Engineer: The target is a TetR/AcrR family transcriptional regulator from Burkholderiales: MSEVRNDILDAAEDIFSSLGYAGTSLREVAQKAKVTQALISYYFGSKFGLFEQVFLRRSAPISQERIERLEGLRKKGKASVTDIVRAFLLPTLSLRASPQGRAFLRLQARLHTEPPEISYELRTHAYGDSTRLYVEALRKALPRLGELDAYWRVTMMIGTYLYAFSDTHRMEEMAPPGTYDPSDVESIIDQVTRFVVGGFEAA

The starting nanobody, numbered sequentially like the target, is: QVQLQESGGGLVQAGGSLRLSCAASGNTRSILIMGWYRQAPGKEREFVAAILRSGRAEYADSVKGRFTISRDNAKNTVYLQMNSLKPEDTAVYYCASGSLEYWGQGTQVTVSS

Predicted structure:
């Protein structure tokens, strides 16, 4: 019943992205997925387990794709900061193509306000290995960049894309009417990439 | 590869207590959530309690206030302290990872009236 399992994950993703971890009940997820609470417990055990699987369903392929893109750059020779930044950002951009992927982007942004007991270990489990490889690659491309500064700038890159790619609509709010096109994903990634690369190269 | 081994089950009178242990070995770094589940004869397996590596715990409504889950990360061991046991708690108790990928063999808990 992989279809039912995915229906539960879809429902949970939507509710977690809207209400956060604490505000979500297994009863609400069961109702939205049109299943019993017992079936959720069967597939996922606990609310912790459900949340972990919702997050890993999207984050694990992203982390793997980031690793693969970085290896591809290494095989082609010296990678520019721009190439490395784009390799980091592109896997998450594909999530904007579907309502479920956009819900996940909101969930990722929301993790910054969740308790550390839930969020820190989950992000480290999902992204820790790929993030470390990107820090190493960026330091190689920028030999004067110290280790602490590299982590600062990677953290800022993450914050930038979570804000820019998420369904927050701040650009629609702030920009002059009719000038921002949220469907122009190439413009969005170009702007985010330029800003982030400038940040990495700052003195 | 992770291996889980339960211990501490047995026969106990209603109102009594038992403490279950679950020792984890192998690549335990990949396991963020450990939990206890139980299955009575003829019934579906049900969630009992879960604990994050941080120590934050979650309980089924039927056991809140009576059961306490804890973990010792240095020993890779999770515990379930079961107090005020009822005949309805009679089941095989399983330790499992949060993904439900790894399971112990189970330990029988029998609560007599």
């Amino acid at each position: 019943m992989s279809e039912v399992r995915n229906d539960i994950l879809d429902a949970a993703e939507d509710i977690f992205s809207s209400l956060g971890y604490a505000g979500t009940s297994l009863r609400e997820v069961a109702q939205k997925a049109k299943v019993t609470q017992a079936l959720i417990s069967y597939y996922f055990g606990s609310k912790f387990g459900l949340f972990e699987q919702v997050f890993l369903r999207r984050s694990a392929p992203i982390s793997q794709e980031r690793i693969e893109r970085l290896e591809g750059l290494r095989k082609k020779g010296k990678a520019s900061v721009t190439d490395i930044v784009r390799a980091f950002l592109l896997p998450t951009l594909s999530l904007r193509a579907s309502p479920q992927g956009r819900a996940f982007l909101r969930l990722q942004a929301r993790l910054h306000t969740e308790p550390p007991e839930i969020s820190y270990e989950l992000r480290t489990h999902a992204y820790g290995d790929s993030t470390r490889l990107y820090v190493e690659a960026l330091r190689k491309a920028l030999p004067r960049l110290g280790e602490l500064d590299a982590y600062w700038r990677v953290t800022m890159m993450i914050g930038t894309y979570l804000y820019a790619f998420s369904d927050t609509h701040r650009m629609e709010e702030m920009a002059p009417p009719g000038t921002y096109d949220p469907s122009d994903v190439e413009s969005i990634i170009d702007q985010v990439t330029r800003f982030v690369v400038g940040g990495f190269e700052a003195a | 590869q992770v291996q889980l081994q339960e211990s501490g089950g047995g026969l106990v009178q209603a109102g009594g207590s038992l403490r279950l242990s679950c020792a984890a070995s192998g690549n335990t770094r990949s396991i963020l959530i450990m939990g206890w589940y139980r299955q009575a004869p003829g019934k579906e397996r049900e969630f009992v309690a879960a604990i994050l590596r941080s120590g934050r715990a979650e309980y089924a409504d039927s056991v809140k206030g009576r059961f306490t889950i804890s973990r010792d990360n240095a020993k890779n061991t999770v515990y379930l302290q079961m107090n005020s046991l009822k005949p309805e708690d009679t089941a095989v108790y399983y330790c499992a990872s949060g993904s439900l990928e790894y399971w112990g063999q189970g330990t029988q808990v029998t609560v007599s009236s």

Analyst: All structures and outcomes here are computed predictions, untested by experiment.

Engineer: The first design changes the binder's S to T at position 54, E to V at 58 and S to Y at 99. What do the old residues touch?

Analyst: S54 rests against target E117, and S99 grazes E52 and Q53. E58 hydrogen-bonds to target Y21 and the backbone of K47 and F48. The design ranks far worse than the start, with no reliable pose. Valine cannot make those hydrogen bonds, though any of the edits could be responsible.

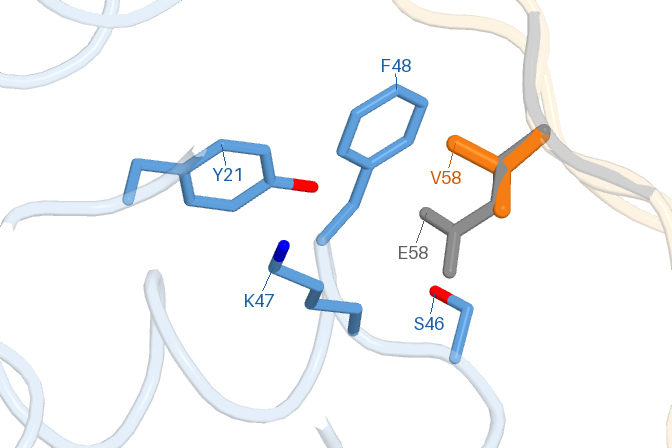
E to V at 58 on the earlier pose near target Y21, K47 and F48, with the old side chain gray, the new orange and the target blue. Dashes in these pictures mark polar contacts in a single prediction; the description keeps to bonds found in a majority of the models.

Engineer: What about R to I at position 53 alone?

Analyst: R53, in CDR2, forms a salt bridge with target E121. Predicted binding is greatly reduced, and the binder's placement becomes uncertain. Isoleucine probably lacks the reach and charge that suit this acidic spot.

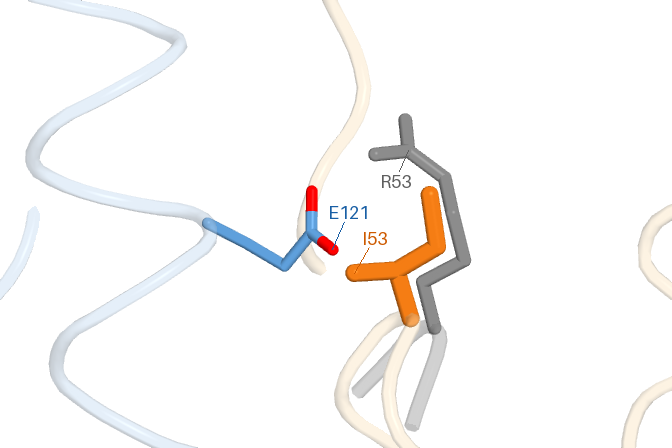
R to I at 53, beside target E121.

Engineer: And I to T at position 33?

Analyst: I33, in CDR1, lies against target F48 and E52. Predicted binding is essentially unchanged, so the start remains the running best. Threonine keeps the F48 contact and hydrogen-bonds to E52, perhaps offsetting its smaller nonpolar surface.

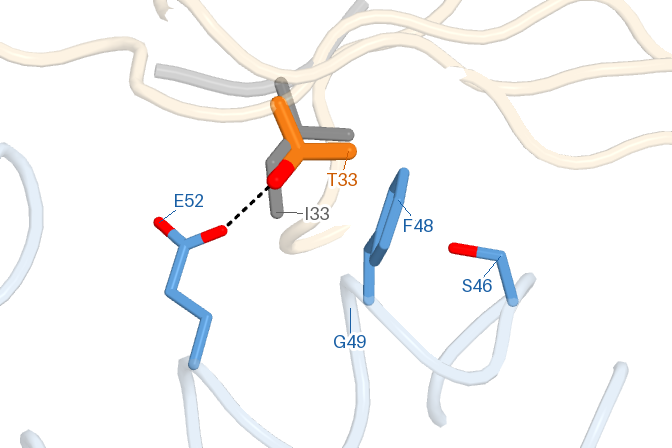
I to T at 33, near target F48 and E52.

Engineer: Next come A to G at position 50, A to I at 57 and G to S at 98.

Analyst: All make only light contact: A50 with target S46 and F48, A57 with F48, and G98 with F44, G49 and E52. This is a much poorer predicted binder, without a dependable pose. Such faint contacts do not explain the drop.

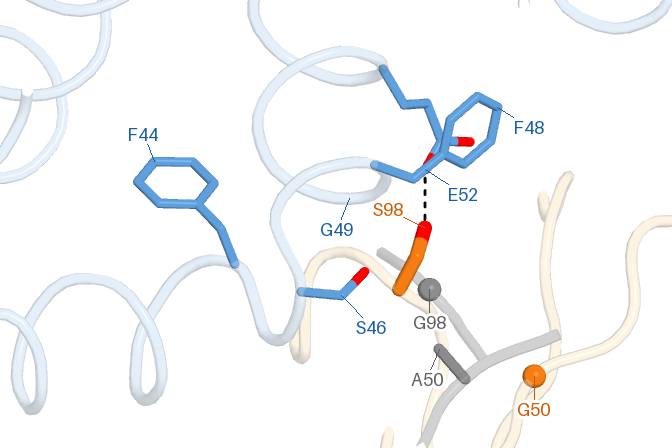
G to S at 98 and A to G at 50, near target F44, S46, F48 and E52.

Engineer: How about S to Q at position 30, S to L at 99 and L to Y at 100?

Analyst: S30 brushes target H125, S99 skims E52 and Q53, and L100 sits against F44 and G45. The design ranks far worse and has no credible placement. Larger side chains may crowd the interface, but no edit is isolated.

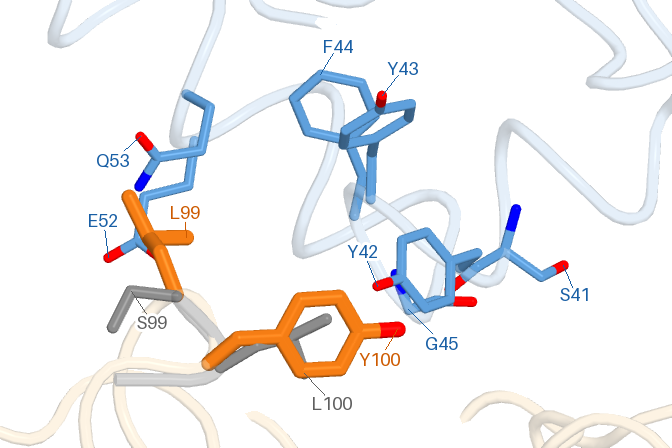
L to Y at 100 and S to L at 99 on the earlier pose, near target F44, G45, E52 and Q53.

Engineer: What does S to Y at position 54 do by itself?

Analyst: The serine meets target E117. Replacing it is predicted to destabilize the complex severely, leaving the pose unresolved. This part of CDR2 probably has little room for a ring.

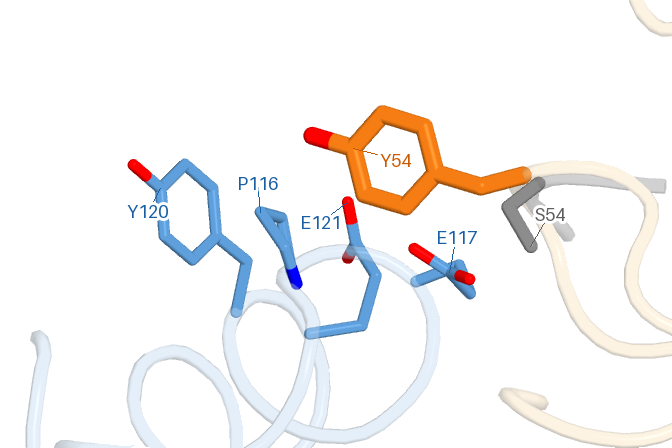
S to Y at 54, near target E117, Y120 and E121.

Engineer: Now combine I to T at position 33, S to G at 54 and G to R at 98.

Analyst: I33 contacts target F48 and E52, S54 meets E117, and G98 only skirts F44, G49 and E52. The design ranks better and becomes the running best, carrying all three edits forward.

The pose shifts. R98, in CDR3, forms a salt bridge with target E52, hydrogen-bonds to the F44 backbone and lies along G49 and Q53. T33 also hydrogen-bonds to E52, and the G54 backbone to E121. Binder E58 gains a hydrogen bond to target S46 and L100 reaches Y43, while L32 leaves L122. Since T33 alone is neutral, the gain likely involves arginine pairing with the acid, glycine letting the loop approach, or both.

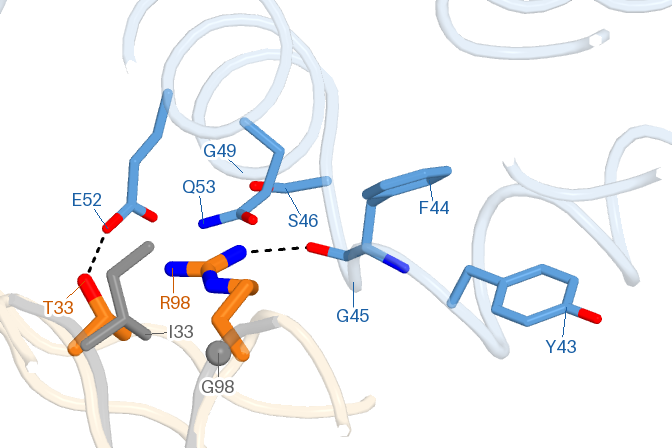
G to R at 98 and I to T at 33, with the old binder on the new pose, near target F44, G49, E52 and Q53.

Engineer: From there, what about R to S at position 29, R to N at 98 and S to N at 99?

Analyst: R29 pairs with target D129 and R98 with E52, while S99 grazes R5 and Q53. Predicted binding falls far below the running best, with no trustworthy pose. Losing the salt bridges is a plausible cause.

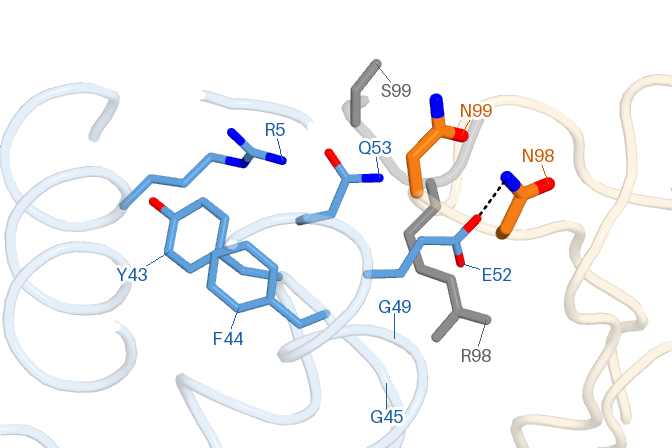
R to N at 98 and S to N at 99, near target R5, F44, E52 and Q53.

Engineer: And R to G at position 53?

Analyst: In the running best, R53 only brushes target E121. The design ranks far worse, and its placement is uncertain. That contact hardly explains it. Since isoleucine also fares badly, arginine may contribute favorable charge nearby or support the loop's shape.

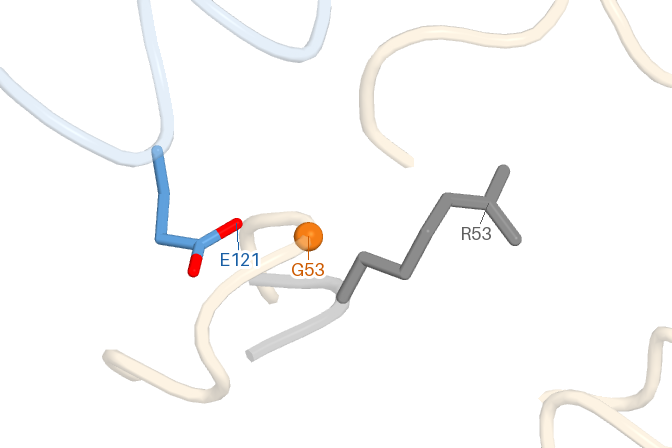
R to G at 53, beside target E121.

Engineer: Take R to F at position 29, L to P at 32 and G to P at 55.

Analyst: R29 has its salt bridge to target D129, L32 leans on E52 and H125, and G55 skims E121. The result is a far poorer predicted binder with no settled pose. Lost charge could matter, as could prolines constraining CDR1 and CDR2.

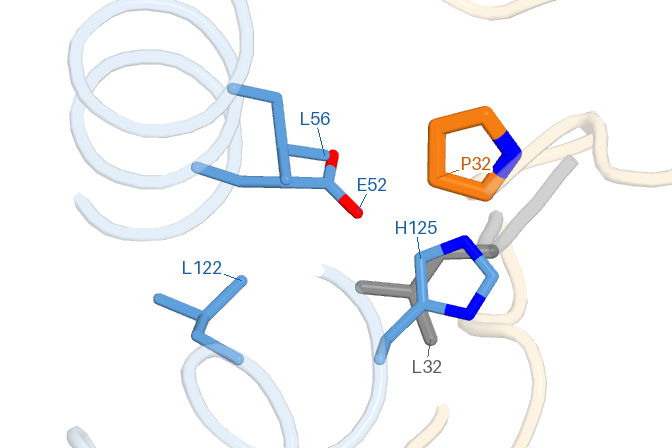
L to P at 32, near target E52, L122 and H125.

Engineer: What of S to F at position 30, R to F at 56 and R to L at 98?

Analyst: S30 lightly meets target H125, R56 lies against F48, and R98 bonds to E52 and the F44 backbone. These edits are predicted to destabilize the complex greatly, and no clear pose emerges. Leucine cannot replace R98's polar bonds, though either phenylalanine may also hurt.

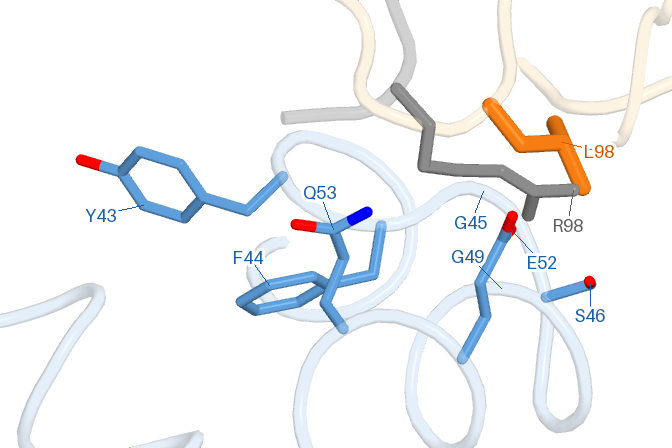
R to L at 98, near target F44, G49, E52 and Q53.

Engineer: How does S to N at position 99 fare alone?

Analyst: S99 sits at the edge of target R5 and Q53. Predicted binding is improved, and N99 joins the running best. Asparagine touches the same residues just as lightly, so the contacts do not explain the gain. It does suggest that the earlier design containing N99 suffers from losing R29, R98 or both.

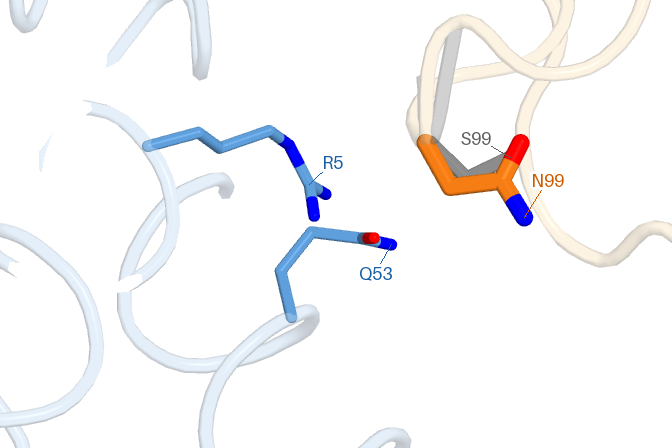
S to N at 99, near target R5 and Q53.

Engineer: Next are L to I at position 52, R to E at 98 and L to V at 100.

Analyst: Binder L52 nestles against target F48 and E121, R98 pairs with E52, and L100 contacts Y43. The design ranks far below the running best and lacks a reliable pose. Glutamate at 98 would likely repel target E52, though the other edits may contribute.

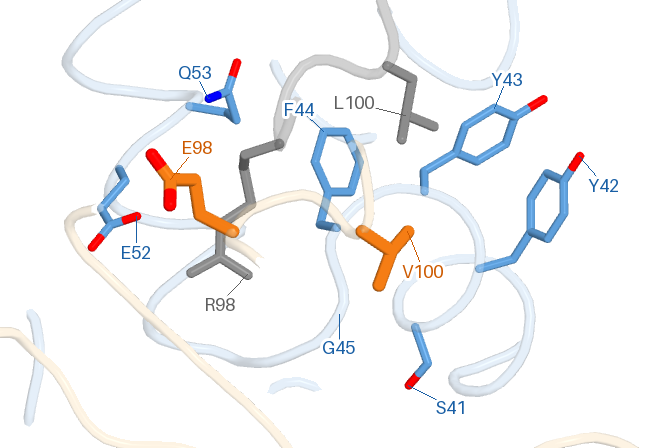
R to E at 98 and L to V at 100, near target Y43, F44, E52 and Q53.

Engineer: And T to L at position 33, R to L at 56 and L to R at 100?

Analyst: T33 hydrogen-bonds to target E52, R56 contacts F48 and bonds to the E117 backbone, and L100 rests on Y43. Predicted binding is sharply reduced, with the pose in doubt. The leucines forfeit side-chain hydrogen bonds, but isoleucine is tolerated at 33 in the start, so positions 56 and 100 may matter more.

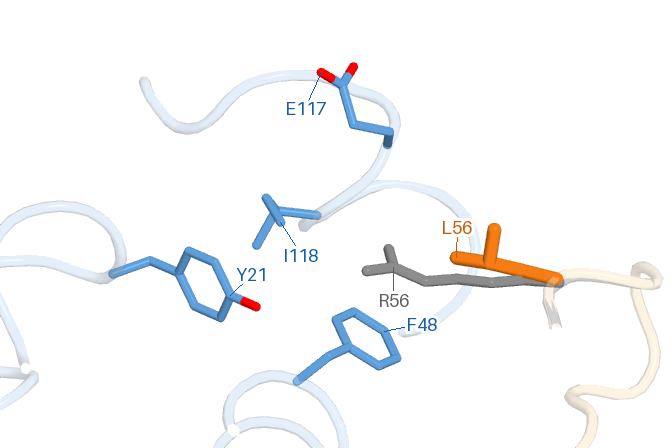
R to L at 56 on the earlier pose, near target F48, E117 and I118.

Engineer: What about L to F at position 52 alone?

Analyst: This leucine fits against target F48 and E121. Phenylalanine gives a much poorer predicted binder that finds no convincing placement. Both are hydrophobic, so the ring's size or shape is the likely problem.

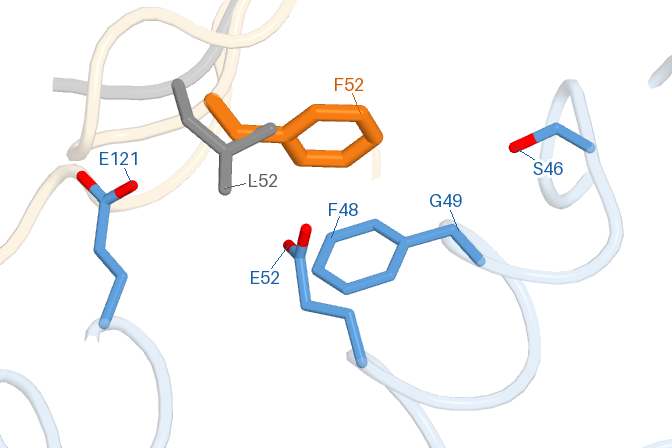
L to F at 52 on the earlier pose, near target F48 and E121.

Engineer: Consider S to N at position 30, G to T at 54 and N to W at 99.

Analyst: S30 grazes target H125, the G54 backbone hydrogen-bonds to E121, and N99 brushes R5 and Q53. The design ranks far worse, with no dependable pose. Added bulk at 54 or 99 would fit the earlier results, but the edits cannot be separated.

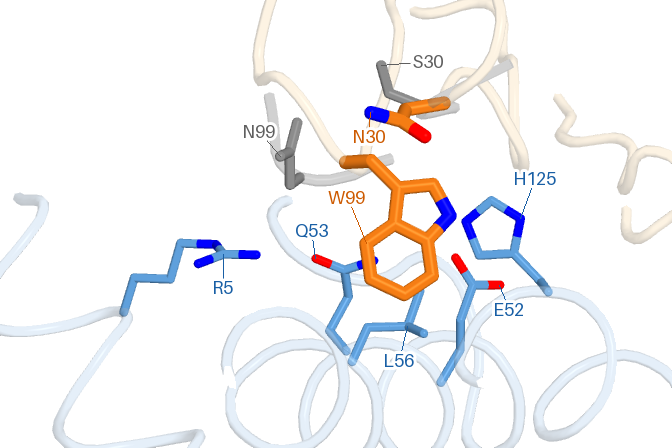
N to W at 99 and S to N at 30 on the earlier pose, near target R5, Q53 and H125.

Engineer: Which design is best overall?

Analyst: The one carrying T33, G54, R98 and N99 ranks far better than the start, with a moderately confident predicted interface: QVQLQESGGGLVQAGGSLRLSCAASGNTRSILTMGWYRQAPGKEREFVAAILRGGRAEYADSVKGRFTISRDNAKNTVYLQMNSLKPEDTAVYYCASRNLEYWGQGTQVTVSS

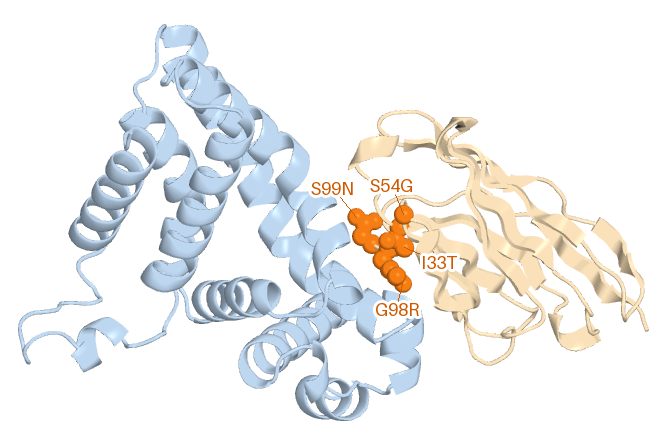
The whole final complex, with the target pale blue, the binder pale orange and side chains that differ from the start as orange spheres.

Engineer: So what does this target want from a binder?

Analyst: The predictions favor positive and hydrogen-bonding groups facing its acids: binder R98 and T33 at target E52, R29 at D129, and the G54 backbone at E121. Binder R56 and E58 add hydrogen bonds to the target's E117 backbone and S46. Binder L32, L52 and L100 cover target H125, F48 and Y43 respectively, while framework Y37, R45 and F47 meet the target around Y42 and G45.

Single edits argue for keeping arginine at 53, choosing asparagine over serine at 99, and avoiding phenylalanine at 52 and tyrosine at 54. Less certainly, because the evidence comes from combined edits, the predictions disfavor removing the arginines at 29, 56 and 98, adding loop prolines, or placing large hydrophobic side chains at 99.